Student: The target is CutA, a cation tolerance protein from candidate phyla bacteria: MVFLYITCPTLEEAKKISHELIRQKVAGCVNIAPIQSIYRDNEGAKEVSEFSLFVKTIDSKVQEVEDVARGIHSYKVPCIATFSLHRLNREYKEWLATAMA

The starting binder is this nanobody: EVQLVESGGGLVQPGGSLRLSCAASGYTDDIVSVGWYRQAPGKGREFVAAINWRGILLYADSVKGRFTISRDNSKNTVYLQMNSLRAEDTAVYYCAARLEDSRSNDYWGQGTQVTVSS

Modelled complex:
Amino acid sequence: MVFLYITCPTLEEAKKISHELIRQKVAGCVNIAPIQSIYRDNEGAKEVSEFSLFVKTIDSKVQEVEDVARGIHSYKVPCIATFSLHRLNREYKEWLATAMA
Amino acid sequence: EVQLVESGGGLVQPGGSLRLSCAASGYTDDIVSVGWYRQAPGKGREFVAAINWRGILLYADSVKGRFTISRDNSKNTVYLQMNSLRAEDTAVYYCAARLEDSRSNDYWGQGTQVTVSS
């Protein structure tokens, strides 16, 4: 089991990516949260509102998740990070497998 | 620098249609997203629709199936076709653009009024 972390500029883009991941059965669940981001540009530190996605899936689907996200994302260089899980409770793993079947 | 000019607003009866235009001029090569937002009196600005550099279309749930966003790259113009208009669509409609290296809208038009009334 893995989670992918993706950041988006707007809720609507985050929802578009999430719905497509679910439609293609390459993710079992996506959490969307509003976030504040601080980053550097030519004028120093900038603060913006963004949206984070936590994409819950299996290792064999990671490339497909990345491809879907890149195909929709308006950032030319989006953040797409994969985290391996040490452990996930069995009932939730079974639920995710069923959702992706 | 980018300038955005909206046009096509007006008064229309419920069930009617309007087509808004957002013409962009200046240094437009770095625009990665153009969107429409609206603001009714006493309310905050809300998202309506957007088109990004990949051609992906985004819509607020409240306008899906009624509004269509499109782009004519030869004219640097983005359109919003608004069908089946309702009283709750009454607002000032703003065009906004986001540049390649930005995470938020960098430029806004001055807005065009849309009024849906009997």
């Amino acid at each position: 089991m893995v989670f992918l972390y993706i950041t988006c500029p707007t809720l609507e883009e985050a929802k578009k990516i999430s719905h497509e991941l679910i439609r293609q059965k390459v993710a079992g669940c996506v959490n969307i949260a509003p976030i504040q981001s601080i980053y550097r540009d030519n004028e120093g530190a900038k603060e913006v509102s963004e949206f984070s996605l936590f994409v819950k899936t299996i290792d064999s689907k990671v490339q497909e998740v990345e491809d879907v996200a890149r195909g929709i994302h308006s950032y030319k260089v989006p953040c797409i990070a994969t985290f391996s899980l040490h452990r996930l409770n069995r009932e939730y793993k079974e639920w995710l497998a069923t959702a992706m079947a | 620098e980018v300038q955005l000019v909206e046009s096509g607003g007006g008064l229309v009866q419920p069930g009617g249609s309007l087509r808004l235009s957002c013409a962009a001029s200046g240094y437009t090569d770095d625009i990665v997203s153009v969107g429409w937002y609206r603001q009714a009196p006493g309310k905050g600005r809300e998202f309506v629709a957007a088109i990004n550099w990949r051609g992906i279309l985004l819509y607020a749930d409240s306008v899906k199936g009624r509004f269509t966003i499109s782009r004519d790259n030869s004219k640097n113009t983005v359109y919003l076709q608004m069908n089946s208009l309702r009283a709750e669509d009454t607002a000032v409609y703003y065009c906004a653009a986001r540049l390649e290296d930005s995470r938020s809208n960098d430029y806004w038009g001055q807005g065009t009024q849309v009024t849906v009334s009997s």

Where do they meet?

Tutor: The binder's CDR2 and nearby framework cover the target helix bearing Glu12, Glu13, Lys15 and Lys16. CDR2 also meets the target's Arg70 to Lys76, where another helix runs into a loop. CDR3 reaches that loop, Pro9, and the target's strand residues Tyr39, Val48 and Glu50. Numbering is sequential along each chain, with no antibody scheme. Every structure and binding effect here is computed, not measured.

Student: Is N52W predicted to strengthen or weaken binding?

Tutor: To weaken it greatly. The binder's Asn52 hydrogen-bonds to the backbone of target Ile72 and rests against Ser74. With tryptophan, no reliable pose emerges, probably because its bulky ring cannot fit where the small amide does.

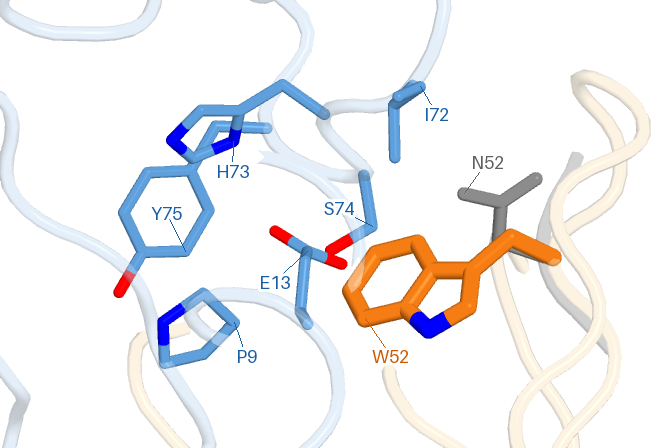
N52W overlaid on the earlier pose near target Ile72, His73 and Ser74, with the old side chain gray, the new one orange and target residues blue. In every panel, a dashed line is a polar contact in that particular model; the discussion ignores those that don't recur across predictions.

Student: What verdict would you give D101W?

Tutor: Probably unfavourable, in the prediction. Asp101 in CDR3 only grazes target Tyr39, and tryptophan finds no lasting partner. The binder gains contacts elsewhere, Val32 with target Lys76 and Arg103's backbone with Tyr39, so the contacts don't explain a decline.

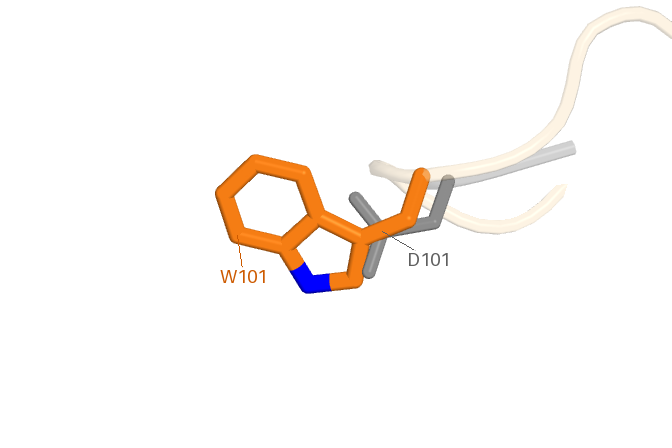
D101W, with no target residue close enough to draw.

Student: Is I56F/E100D a gain, a loss or neutral?

Tutor: A large predicted loss, with no dependable pose. The binder's Ile56 lies against target Ile72, and its Glu100 forms a salt bridge with Lys76. The ring may crowd, or the shorter acid may fall short; this variant cannot separate them.

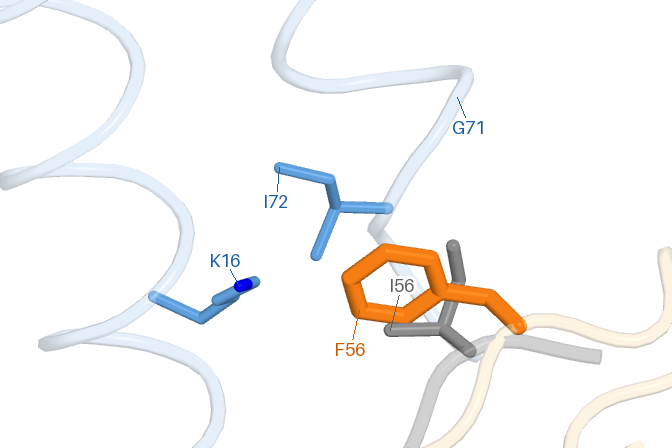
I56F beside target Lys16, Gly71 and Ile72.

Student: Does N52L/I56M hold onto the target as well as the running best?

Tutor: No, it is predicted to hold far less well, and its placement is uncertain. Leucine's side chain cannot make Asn52's hydrogen bond, and methionine puts a longer, floppier chain by target Ile72. Either could be responsible.

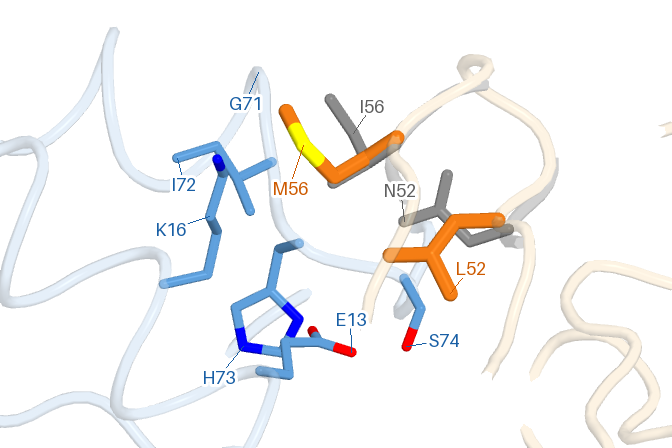
N52L/I56M near target Lys16, Ile72 and Ser74.

Student: With R54D/R98D, is binding tightened or loosened?

Tutor: Greatly loosened in the model, with no trustworthy pose. The binder's Arg54 hydrogen-bonds to the backbone of target Arg70 and His73, while Arg98 bonds to Ser74 and lies against Pro9 and Tyr75. Aspartates lack that reach and cannot donate those bonds, a plausible problem at either position.

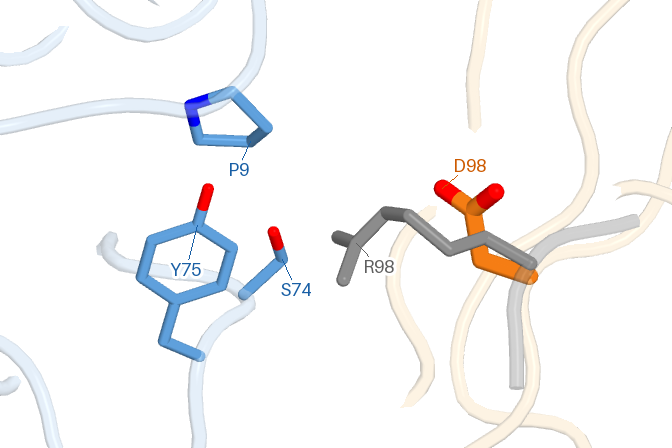
R98D overlaid on the earlier pose, beside target Pro9, Ser74 and Tyr75.

Student: Is I56V/D101G a poorer binder than the running best?

Tutor: No, it is predicted to bind better, and becomes the running best. The smaller Val56 keeps target Ile72 and also meets Lys16. Gly101 has no steady contact, but may let CDR3 bend more comfortably. This variant alone cannot apportion the credit.

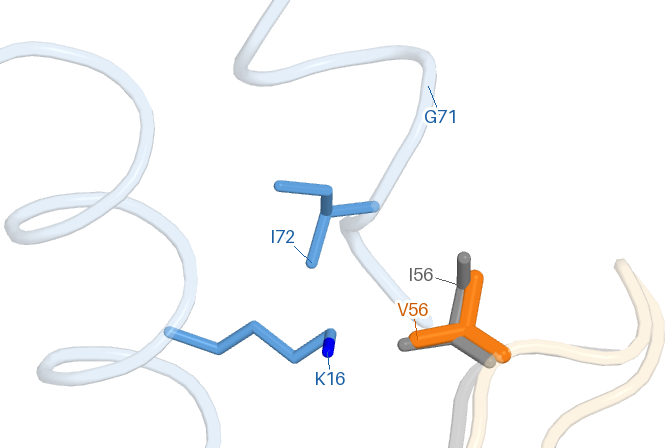
I56V beside target Lys16, Gly71 and Ile72.

Student: Should V56L strengthen or weaken binding?

Tutor: It is predicted to weaken it sharply. Valine nestles against target Lys16 and Ile72, whereas leucine yields no convincing pose. Leucine branches farther from the backbone than valine or isoleucine, so shape may matter more than greasiness.

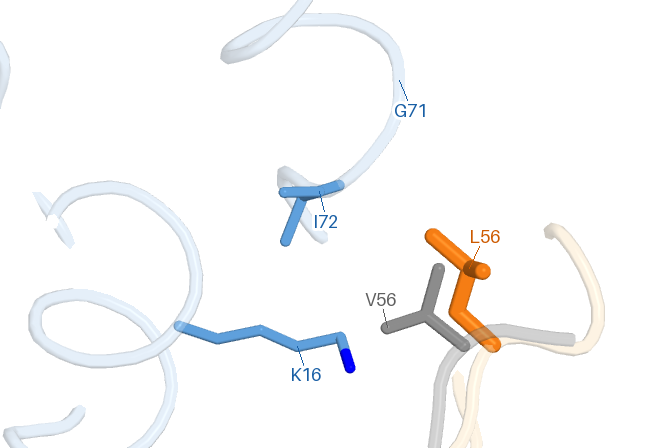
V56L beside target Lys16, Gly71 and Ile72.

Student: What is the verdict on V32T?

Tutor: Favourable; predicted binding goes up, and it is carried forward. Val32 in CDR1 only brushes target Ser74 and Lys76, while threonine settles against Lys76. A similar shape with a hydroxyl may suit that polar neighbourhood. The binder's Arg103 also gains a backbone hydrogen bond to target Tyr39, though Arg98 loses touch with Tyr75.

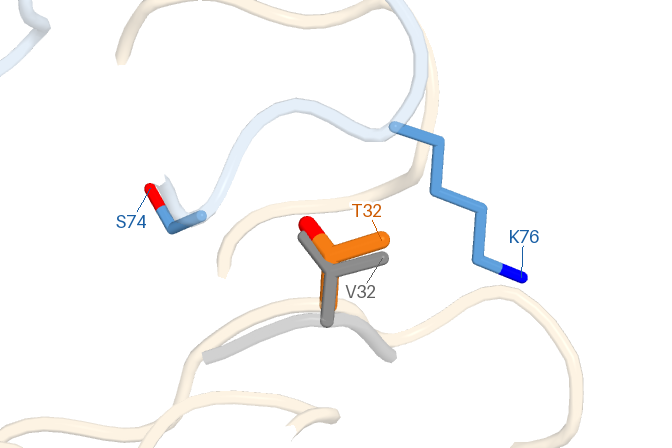
V32T beside target Ser74 and Lys76.

Student: How would you label L58A: gain, loss or neutral?

Tutor: A large predicted loss. The binder's Leu58 lies across target Glu12, Glu13 and Lys16, whereas alanine scarcely reaches Glu12. Those charged residues have nonpolar stems, which a lone methyl group presumably leaves uncovered.

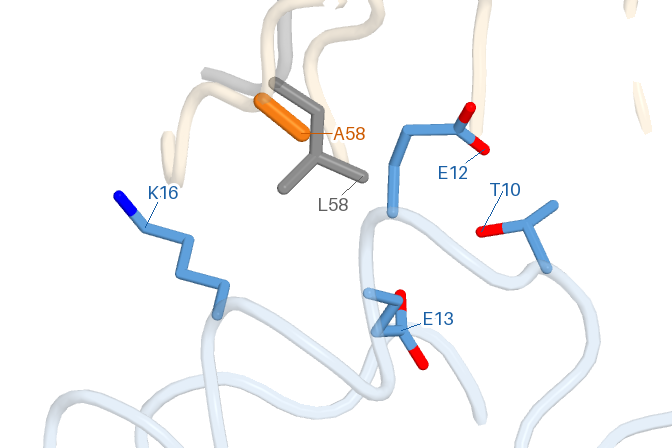
L58A beside target Glu12, Glu13 and Lys16.

Student: Does V56F hold on as well as before?

Tutor: No, it is expected to hold less well. Phenylalanine still meets target Lys16 and Ile72, and the binder's Arg98 regains Tyr75. However, binder Trp53 stops pressing on target Ser74, and Arg103 loses its salt bridge to Glu50. The ring may nudge the whole binder.

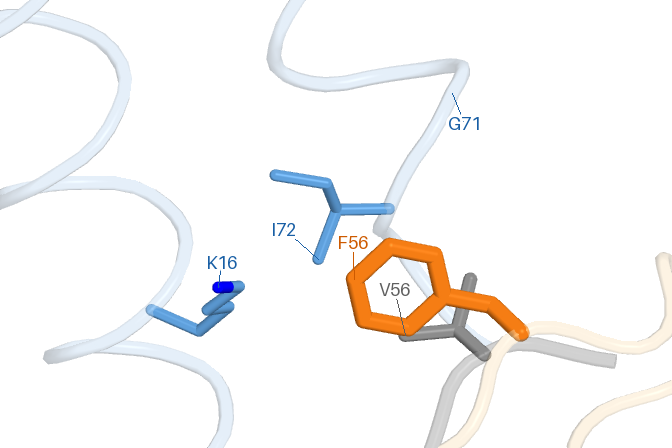
V56F beside target Lys16, Gly71 and Ile72.

Student: Does T32S/V56Y tighten or loosen binding?

Tutor: It loosens it greatly, going by the prediction, and no clear pose remains. Serine drops a methyl group beside target Lys16's distant counterpart in the loop, Lys76, and tyrosine brings a large ring to Lys16 and Ile72. Phenylalanine's result makes the ring a suspect, without clearing serine.

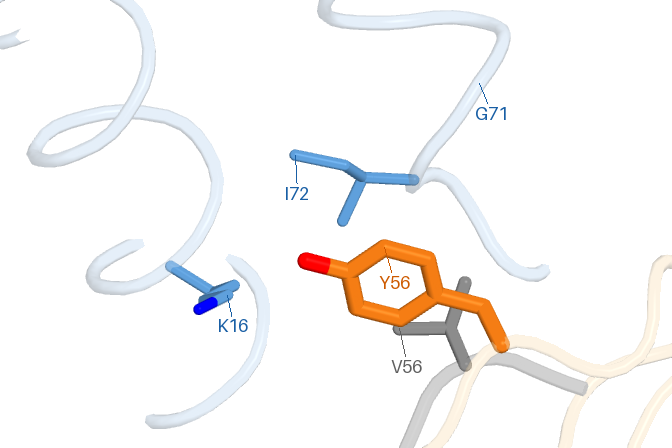
V56Y beside target Lys16, Gly71 and Ile72.

Student: Is R98Q a poorer binder than the running best?

Tutor: Yes, it is predicted to be poorer. Glutamine touches target Tyr75 but gives up arginine's contact with Pro9 and its hydrogen bond to Ser74. It seems too short to span them.

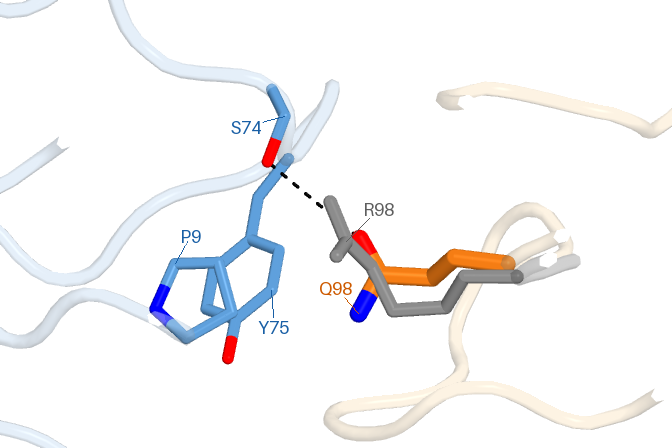
R98Q beside target Pro9, Ser74 and Tyr75.

Student: Does R103K strengthen or weaken binding?

Tutor: Neither; predicted binding stays about the same, and arginine remains. Lysine preserves the salt bridge to target Glu50, the backbone bond to Tyr39, and the packing against those residues, Val48 and Tyr75. Either long, positive side chain appears to serve.

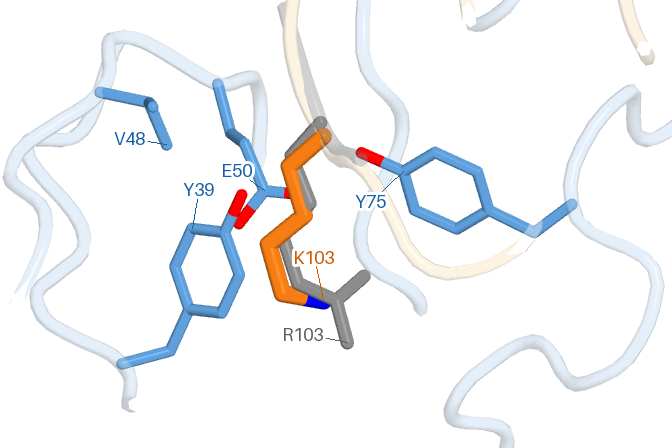
R103K among target Tyr39, Val48, Glu50 and Tyr75.

Student: What verdict does R54K/N105L get?

Tutor: Unfavourable; computed binding goes down. Lys54 keeps the hydrogen bond to target Arg70's backbone and reaches His73's, but loses arginine's contact with Gly71. Binder position 105 has no stable contact before or after. Lost packing or an exposed leucine might be the cost.

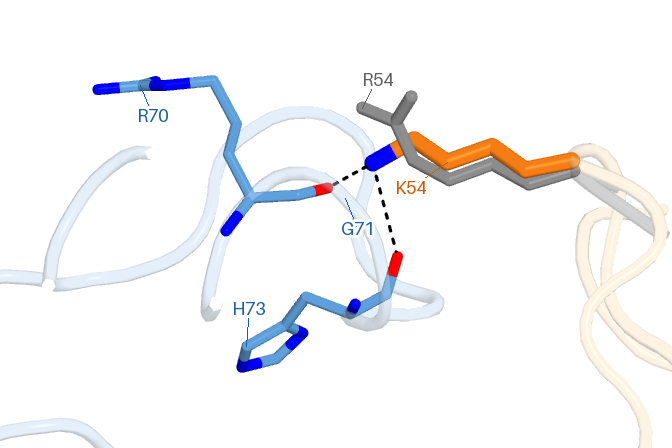
R54K beside target Arg70, Gly71 and His73.

Student: Would you call G101A a gain, a loss or neutral?

Tutor: A predicted loss. Glycine skims target Tyr39, and alanine makes no steady contact. The binder's Arg103 gains a hydrogen bond to target Val77's backbone but leaves Glu50, breaking their salt bridge. Even a methyl group may reshape CDR3.

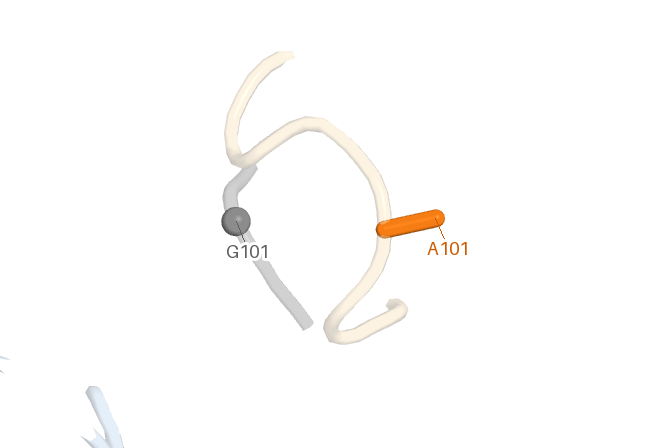
G101A, with the old binder overlaid on the new pose and no target residue close enough to draw.

Student: Does E100M keep as good a hold?

Tutor: No, its predicted hold is weaker. Methionine lies against target Lys76 as glutamate does, but cannot form the salt bridge. That points to the charge as the useful feature.

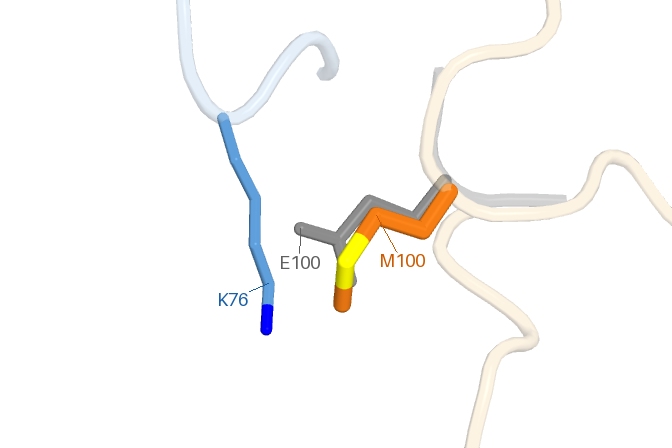
E100M beside target Lys76.

Student: With L58I, is binding tightened or loosened?

Tutor: Tightened, by the look of the model, so it becomes the running best. Isoleucine covers the same target residues, Glu12, Glu13 and Lys16, so the contacts don't explain the gain. Branching next to the backbone may fit better or steady the binder's strand.

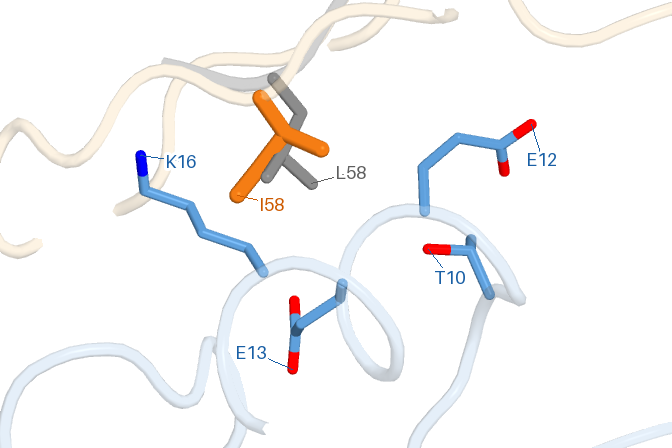
L58I beside target Glu12, Glu13 and Lys16.

Student: Is R54S/R98H a poorer binder than the running best?

Tutor: Yes, far poorer in the prediction, with no credible pose. Arg54 reaches target Arg70 and Gly71, and Arg98 reaches Pro9, Ser74 and, once again, Tyr75. Both replacements are shorter and largely uncharged, so either may fail to bridge the gap.

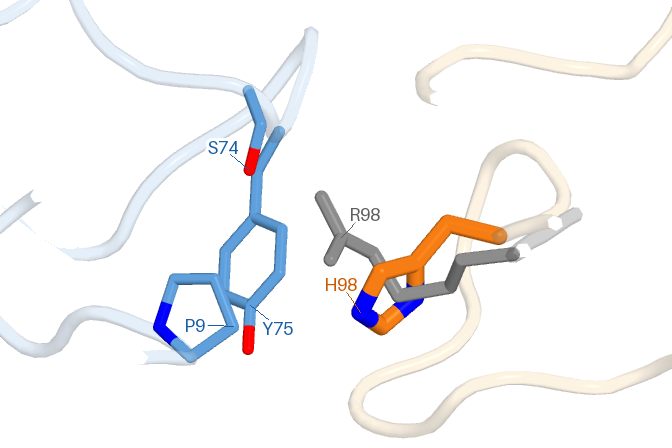
R98H beside target Pro9, Ser74 and Tyr75.

Student: Is G101D expected to strengthen or weaken binding?

Tutor: To weaken it, in the model. Both residues only graze target Tyr39, so any advantage of glycine likely lies in the loop's shape. This reversal suggests that D101G contributes to the earlier joint gain.

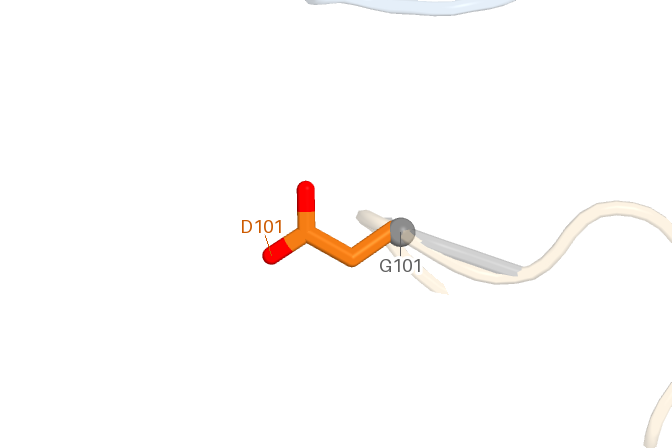
G101D, with no target residue close enough to draw.

Student: Which design is best overall?

Tutor: The one carrying V32T/I56V/L58I/D101G: EVQLVESGGGLVQPGGSLRLSCAASGYTDDITSVGWYRQAPGKGREFVAAINWRGVLIYADSVKGRFTISRDNSKNTVYLQMNSLRAEDTAVYYCAARLEGSRSNDYWGQGTQVTVSS

It is predicted to bind far better than the start, with moderate confidence in the modelled interface.

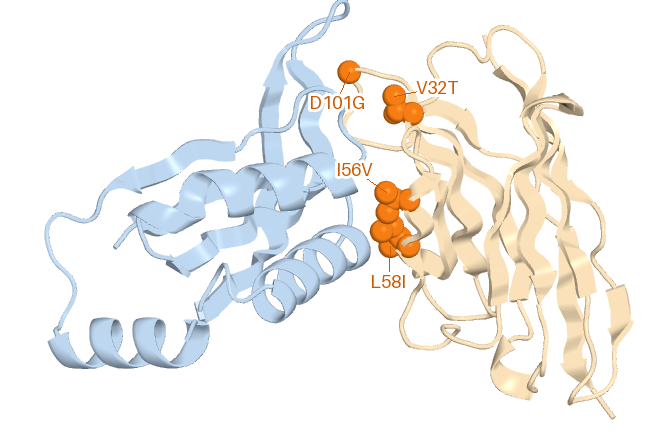
The final complex, with the target pale blue, the binder pale orange and side chains that differ from the start as orange spheres.

Student: So what does this target want from a binder?

Tutor: Against the target's helices, the predictions favor compact, beta-branched hydrophobic residues: valine at binder position 56, on Lys16 and Ile72, and isoleucine at 58, on Glu12, Glu13 and Lys16. Binder Phe47 on Glu12 and Asp61 paired with Lys15 persist, though neither is varied.

Along the target's Arg70 to Lys76, they favor keeping the hydrogen bonds from binder Asn52, Arg54 and Arg98, and from the untested Trp53. Target Lys76 suits threonine at binder position 32 and glutamate at 100, while target Glu50 takes arginine or lysine at 103. Glycine is preferred at 101.

The predictions argue against bulk at 52, leucine or aromatic rings at 56, trimming 58 to alanine, shortening Arg98, removing the charge at 100, and adding a side chain at 101.